The target is a DUF5666 domain-containing protein from Pseudonocardiaceae.

Target sequence: MRKLLLLVPVVLLLSGCASEWNGEVRFKVRTIGEISSGPVVALDVDGDKPSGTLEQLTSGVTKPDQLPAGVKVGDVVVCSVRQHDANGFDGGNTETAIGPCKRA

Starting nanobody (VHH), numbered sequentially along the chain: QVQLVESGGGLVQAGGSLRLSCAASGFTLSTRLGAWFRRAPGKEREFVAAISASGDSAFYTDSVKGRFTISRDHAKNTVSLQMNSLRPEDTAVYYCATLNLETNTIYWGQGTRVTVSA

The predicted pose of the binder on its target:
């Protein structure tokens, strides 16, 4: 018994074309600080670092309006993260956006 | 092109001081939070200090309070970290970072190495 037609879905690997990465990343709240423009939150990646990122993601900073209410130092959140290549394909700096976040 | 470039790292004895500087080119820091992070050998990058866009307030991780001072100079488009009373535990690569408060995006420098010998 042999299938005559093999449907092979085309899997497109875009490794050389990507200038943006998106994912969900688990963070632990390291520090919550207050400055004149409002509170700011420093985050550390909790557990395994994401793979396939444009730049290694180990930590970051975000605003409290990206976090659930009542978040404290030591809490774990899961955040949407977007990275994009700020200088195109020349190997320049990467911009990273962290948020919105949910409680883990 | 957009760049953050750190300078001022080096080797210093415990108890000594260093001043790190971070210069921005291709964009203005005045609307951005300035920050320093560090990565010690074998550890994750951790927060050190942040300064408001205006430069009128700052906050620090507990282990550096009273020893480190973050500052900024809008005319020179720089953020600096004065590190006093250095300890071997402060040995790390120090990264300048900036947060665009309108887009909630962070932008990293390449790092400068600080080694504090016992």
């Amino acid at each position: 018994m042999r299938k005559l037609l093999l449907l092979v879905p085309v899997v497109l690997l875009l490794s050389g074309c990507a200038s943006e990465w998106n994912g969900e990343v688990r963070f632990k709240v390291r520090t919550i600080g207050e400055i004149s423009s409002g509170p700011v939150v420093a985050l550390d990646v909790d557990g395994d670092k994401p793979s396939g990122t444009l730049e290694q993601l180990t930590s970051g900073v975000t605003k409290p309006d990206q976090l659930p209410a009542g978040v404290k130092v030591g809490d774990v959140v899961v955040c949407s993260v977007r990275q994009h290549d700020a200088n195109g394909f020349d190997g320049g700096n990467t911009e990273t956006a962290i948020g919105p976040c949910k409680r883990a | 092109q957009v760049q953050l470039v750190e300078s001022g790292g080096g080797l210093v004895q415990a108890g000594g001081s260093l001043r790190l500087s971070c210069a921005a080119s291709g964009f203005t820091l005045s609307t951005r939070l300035g920050a320093w992070f560090r990565r010690a050998p074998g550890k994750e990058r951790e927060f050190v200090a942040a300064i408001s866009a205006s430069g009128d307030s700052a906050f620090y991780t507990d282990s550096v309070k009273g020893r480190f001072t973050i500052s900024r100079d809008h005319a020179k488009n720089t953020v600096s970290l004065q590190m006093n009373s250095l300890r071997p535990e402060d040995t790390a690569v120090y990264y300048c970072a900036t947060l665009n408060l309108e887009t909630n995006t962070i932008y990293w420098g390449q790092g400068t190495r600080v080694t504090v010998s016992a």

Nothing was measured in the laboratory; all structures and effects on binding are a model's predictions.

## Variant 1: L33I and S52Q

The first variant paired L33I in CDR1 with S52Q in CDR2. In the starting design, the first incumbent, binder Leu33 lay against target Ile35 and Val40, and binder Ser52 also touched that isoleucine. Predicted affinity fell, and both edits were dropped. The model could not place the variant reliably, so its contacts are unknown. A β-branched isoleucine or a longer glutamine may have fitted this hydrophobic patch poorly, but their effects cannot be separated.

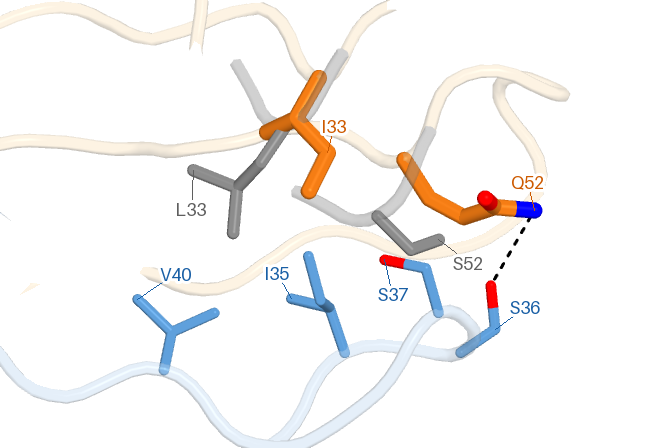
L33I and S52Q near target Ile35 and Val40, with old side chains in gray, new ones in orange and target residues in blue. Each close-up shows one of several predicted models, with close polar atoms joined by dashes; the discussion ignores those that don't recur across predictions.

## Variant 2: N104Q

N104Q lengthened a CDR3 side chain by one methylene. Binder Asn104 had hydrogen-bonded to target Thr62 and the backbones of Lys63 and Ile98, while also resting against Lys63. The calculation disfavored the edit. No dependable pose emerged, but hydrogen bonds are sensitive to distance and angle, so moving the same amide outward plausibly misaligned it.

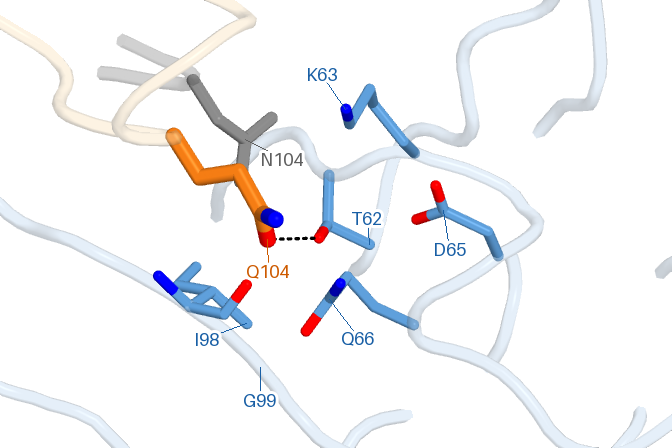
N104Q beside target Thr62, Lys63, Gln66 and Ile98.

## Variant 3: F59G

In CDR2, F59G removed a ring that had covered target Thr31, Gly33, Ile35 and Val40. The predicted effect was negative, and the binding geometry became uncertain. Glycine probably left this surface exposed and may also have loosened the binder's backbone.

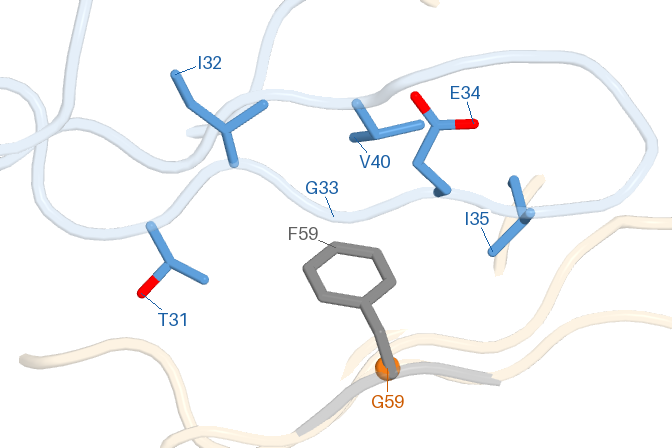
F59G laid onto the earlier design's pose, with target Thr31, Gly33, Ile35 and Val40.

## Variant 4: A58P and L99R

This variant combined A58P in CDR2 with L99R in CDR3. Binder Ala58 had only grazed target Ile35, and binder Leu99 had just reached target Val61 and Lys63. Predicted affinity was far lower than the incumbent's. Without a trustworthy pose, two explanations remain open: proline may have distorted the backbone, or arginine may have brought an unwelcome positive charge near the target's lysine.

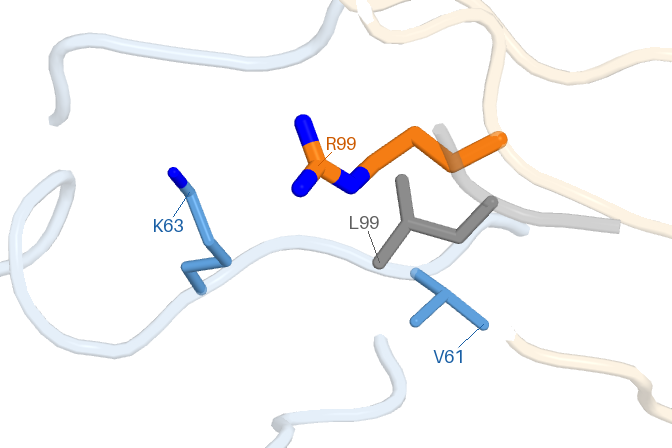
L99R laid onto the earlier design's pose, with target Val61 and Lys63.

## Variant 5: N104Y

N104Y put an aromatic ring in place of the CDR3 amide that bonded to target Thr62, Lys63 and Ile98. Predicted affinity fell, and the model settled on no clear arrangement. Together with the glutamine result, this suggests that the site suits a short polar group whose bonds larger residues cannot reproduce.

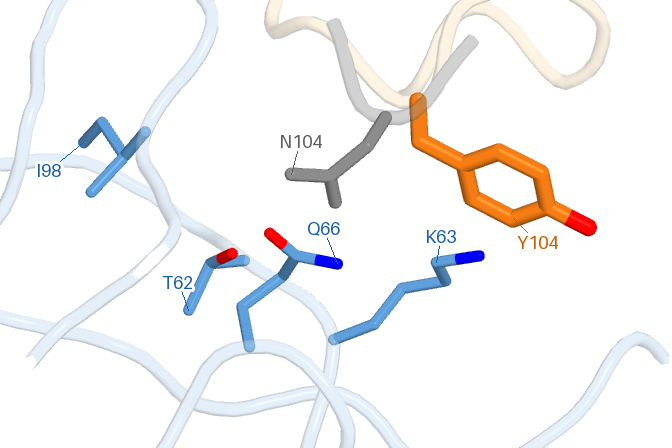
N104Y among target Thr62, Lys63, Gln66 and Ile98.

## Variant 6: D56T and F59S

Two CDR2 edits came together, D56T and F59S. Binder Asp56 had hydrogen-bonded to target Ser36, and binder Phe59 had spanned the patch around target Thr31 and Gly33. The pair was disfavored by the calculation, with no reliable contacts to inspect. Loss of the ring would explain both this result and F59G, although the threonine may have contributed.

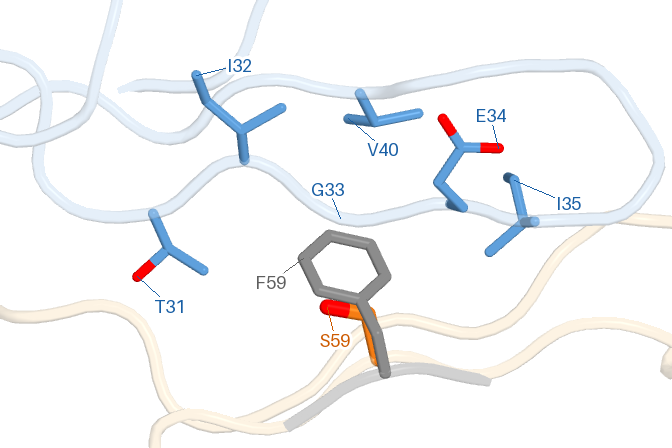
F59S laid onto the earlier design's pose, near target Thr31, Gly33, Ile35 and Val40.

## Variant 7: D56N

D56N kept the shape of binder Asp56, the partner of target Ser36, while removing its charge. The predicted effect was negative. The variant's placement was unresolved, leaving the cause unclear, though a carboxylate generally accepts a hydrogen bond more strongly than an amide does.

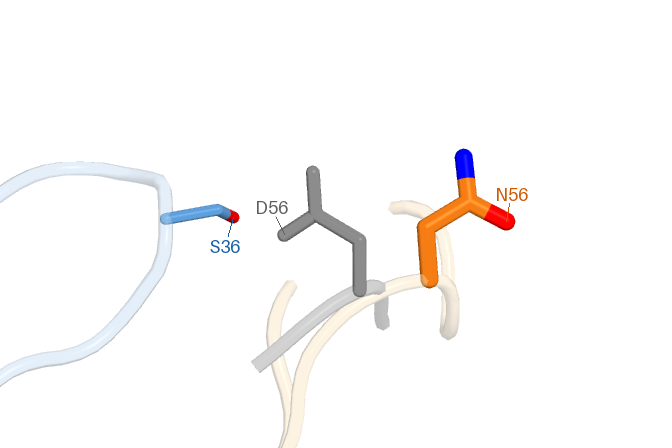
D56N next to target Ser36.

## Variant 8: A58Y and L99Y

A58Y and L99Y placed tyrosines at two lightly engaged positions, the first near target Ile35 and the second near target Val61 and Lys63. Predicted affinity was lower, and no convincing complex was found. As in variant 4, at least one position may have had little tolerance for a different shape. Light contact need not mean that there is room to grow.

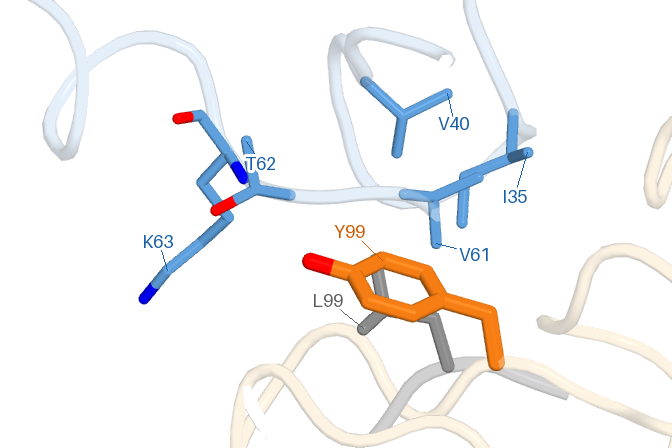
L99Y with target Val61, Thr62 and Lys63.

## Variant 9: S57R

S57R introduced a long, charged side chain into CDR2. Binder Ser57 had sat against target Ile35 and hydrogen-bonded to the backbone of target Ser36. The calculation disfavored the change and gave no firm pose. Arginine may have prevented the close approach that a small serine allowed.

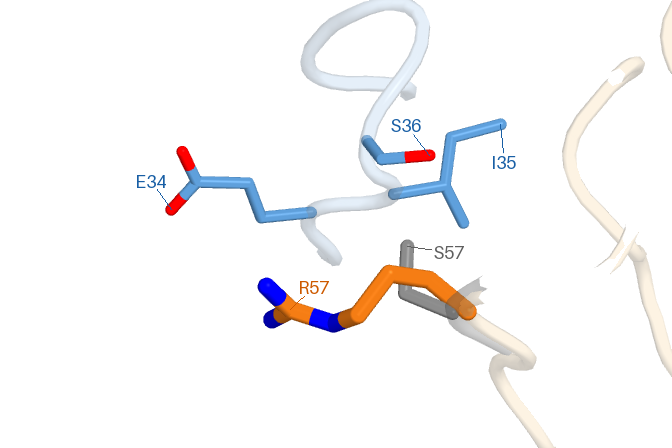
S57R alongside target Glu34, Ile35 and Ser36.

## Variant 10: A53S and S57R

Here S57R, at the contact with target Ile35 and Ser36, was joined by A53S, at a CDR2 position with no persistent target contact. Predicted affinity fell relative to the incumbent, and the pose was again uncertain. The arginine could account for this result; what A53S would do alone is unknown.

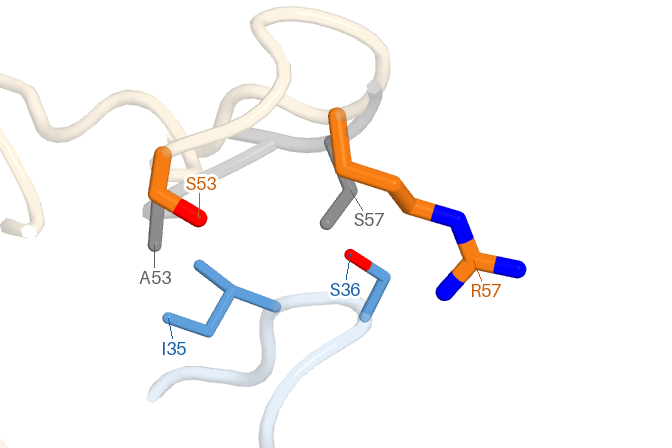
A53S and S57R with target Ile35 and Ser36.

## Variant 11: S57L

S57L replaced the same serine, which touched target Ile35 and bonded to the Ser36 backbone, with a hydrophobic residue. The predicted effect was negative, so the starting design remained the incumbent. New contacts could not be assigned. Since both leucine and arginine were disfavored, added bulk or loss of the hydroxyl is a likelier cause than charge.

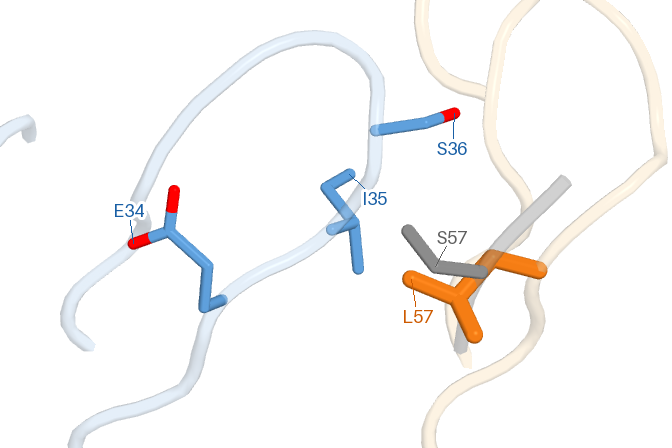
S57L beside target Glu34, Ile35 and Ser36.

## Variant 12: Y107R

Y107R changed a CDR3 tyrosine that had hydrogen-bonded to target Asn93 and lain along Asn93, Thr94 and Glu95. Predicted affinity rose sharply, and the variant became the incumbent.

Binder Arg107 kept a hydrogen bond to target Asn93 and contact with Glu95, with which it now formed a salt bridge. Pairing that negative charge was probably the main benefit. Elsewhere, binder Arg45 in the framework gained a hydrogen bond to target Ser59. Binder Val2 lost its backbone bond to target Asn87, and binder Phe59 lost contact with target Ile35 and Val40, showing how far one edit can reach in a modelled interface.

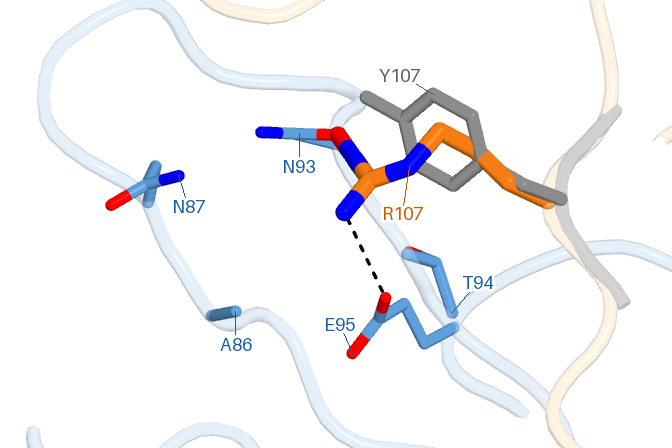
Y107R near target Asn93, Thr94 and Glu95.

## Variant 13: L101E

With Y107R carried forward, L101E altered a CDR3 leucine that had leaned on target Lys63 and bonded to it through the binder's backbone. The calculation favored the edit, making this the new incumbent.

Binder Glu101 stayed against target Lys63, formed a salt bridge with it and hydrogen-bonded to target Ser37. Binder Asn104 lost both of its contacts with the lysine. Glutamate likely suited the site because its methylenes can meet lysine's hydrocarbon stem while its carboxylate pairs with the charged tip.

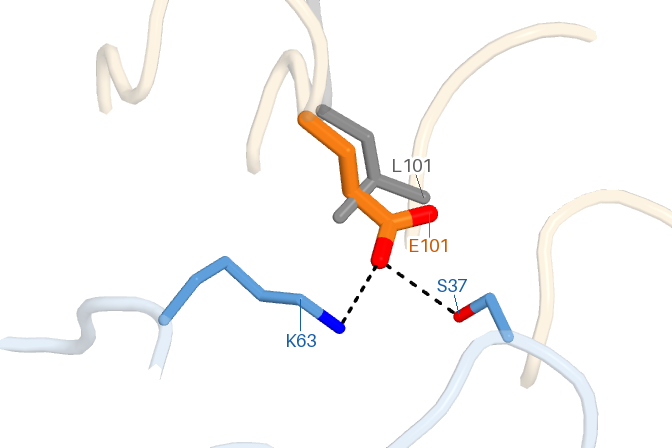
L101E with target Ser37 and Lys63.

## Variant 14: R32H

R32H replaced a CDR1 arginine that only brushed target Glu95. Predicted affinity was essentially unchanged, and the incumbent was kept. Binder His32 made no lasting target contact, and binder Glu101 lost its hydrogen bond to target Ser37. Neither that bond nor the arginine's glancing contact seems to have contributed much.

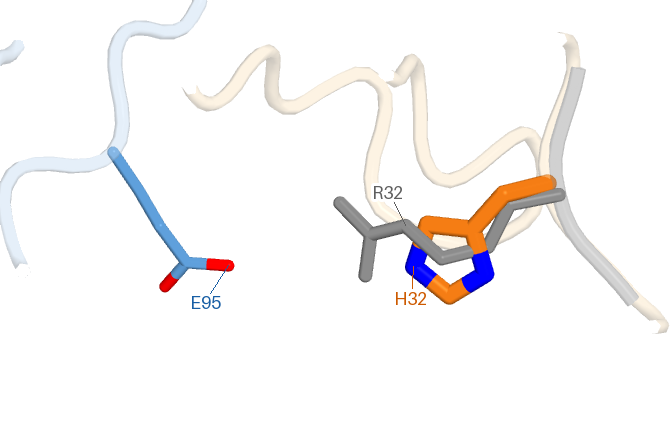
R32H and target Glu95.

## Variant 15: T105I and I106Q

T105I and I106Q changed adjacent CDR3 residues. In the incumbent, binder Thr105 touched target Glu95, while binder Ile106 rested on target Val61 and shared a backbone-to-backbone hydrogen bond with target Thr96. The predicted effect was positive, and both edits joined Y107R and L101E in the incumbent.

Binder Ile105 still touched target Glu95. Binder Gln106 preserved its predecessor's contacts, adding a hydrogen bond to the target's Val61 backbone and packing against Thr96. Binder Arg45 gained a bond to the backbone of target Ser59, and binder Leu99 settled against target Val61, while binder Arg107 lost its bond to the backbone of target Asn93. A closer overall fit may explain the gain, but neither edit can be credited alone.

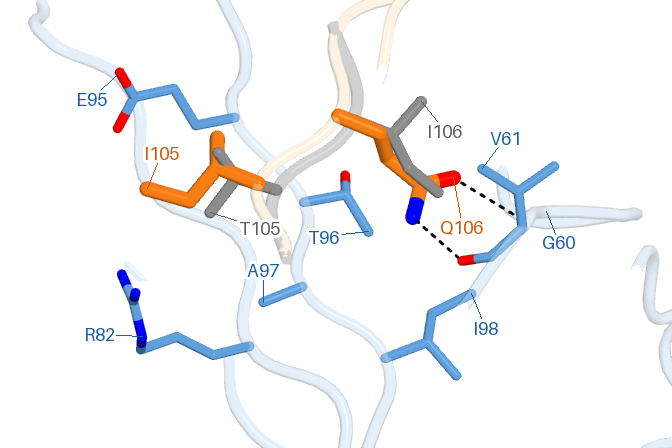
T105I and I106Q among target Val61, Glu95, Thr96 and Ala97.

## Variant 16: Q106M

Q106M exchanged the glutamine that contacted target Val61 and Thr96 for a nonpolar residue of similar length. Predicted affinity stayed about level, so the incumbent retained glutamine.

Binder Met106 lay against target Gly60, Val61 and Thr96 and kept the backbone pairing with Thr96. The hydrogen bond to the Val61 backbone disappeared, as did the one from binder Arg45 to the target's Ser59 backbone. Either extra packing compensated, or those bonds were worth little.

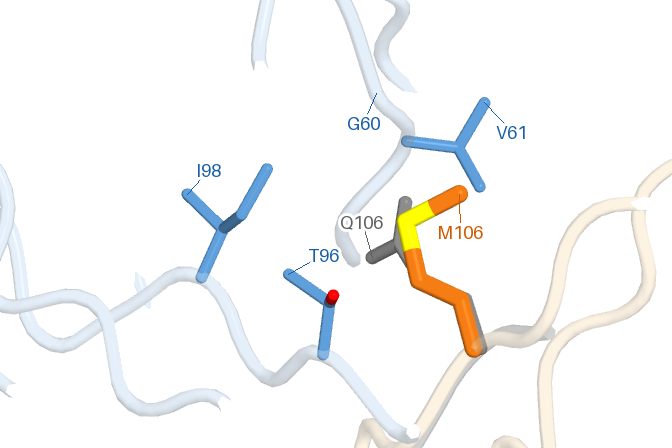
Q106M beside target Gly60, Val61 and Thr96.

## What the target wants from a binder

The best design was variant 15, carrying L101E, T105I, I106Q and Y107R. Its predicted affinity was far higher than the starting design's, and its interface was modelled with confidence.

Final sequence: QVQLVESGGGLVQAGGSLRLSCAASGFTLSTRLGAWFRRAPGKEREFVAAISASGDSAFYTDSVKGRFTISRDHAKNTVSLQMNSLRPEDTAVYYCATLNEETNIQRWGQGTRVTVSA

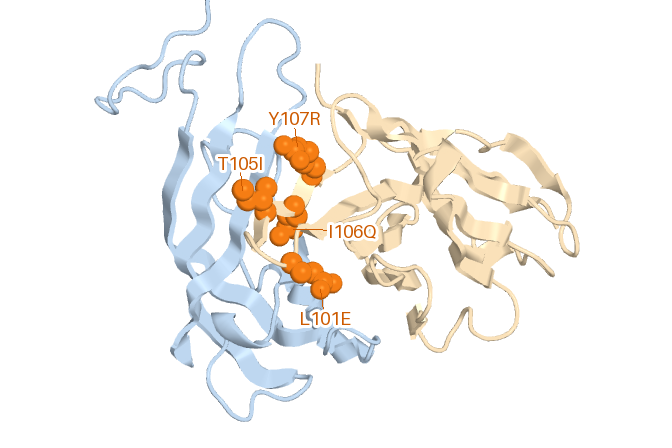
The whole final complex, with the target in pale blue, the binder in pale orange and side chains that differ from the start as orange spheres.

The predictions favor a CDR3 that complements the target's charges, above all arginine at binder position 107 facing target Glu95, and then glutamate at 101 facing target Lys63. Between them, they favor a compact asparagine at 104 for target Thr62 and the Ile98 backbone, and isoleucine at 105 together with a long side chain at 106. Glutamine and methionine served about equally there, both keeping the backbone bond to target Thr96.

In CDR2, the predictions favor keeping Asp56 and the small Ser57 against target Ser36, and the Phe59 ring over target Thr31 and Gly33. The binder's framework also carried part of the modelled interface, through packing by Phe37 and Phe47, hydrogen bonds from Arg45 and a salt bridge from Glu44 to target Lys49, though these positions were never edited.

The calculations argue against enlarging binder residues 57 or 104, neutralizing 56 or removing the ring at 59. They also support leaving binder Leu33, Ser52, Ala58 and Leu99 alone, and especially avoiding A58P with L99R, although those four positions were changed only in pairs.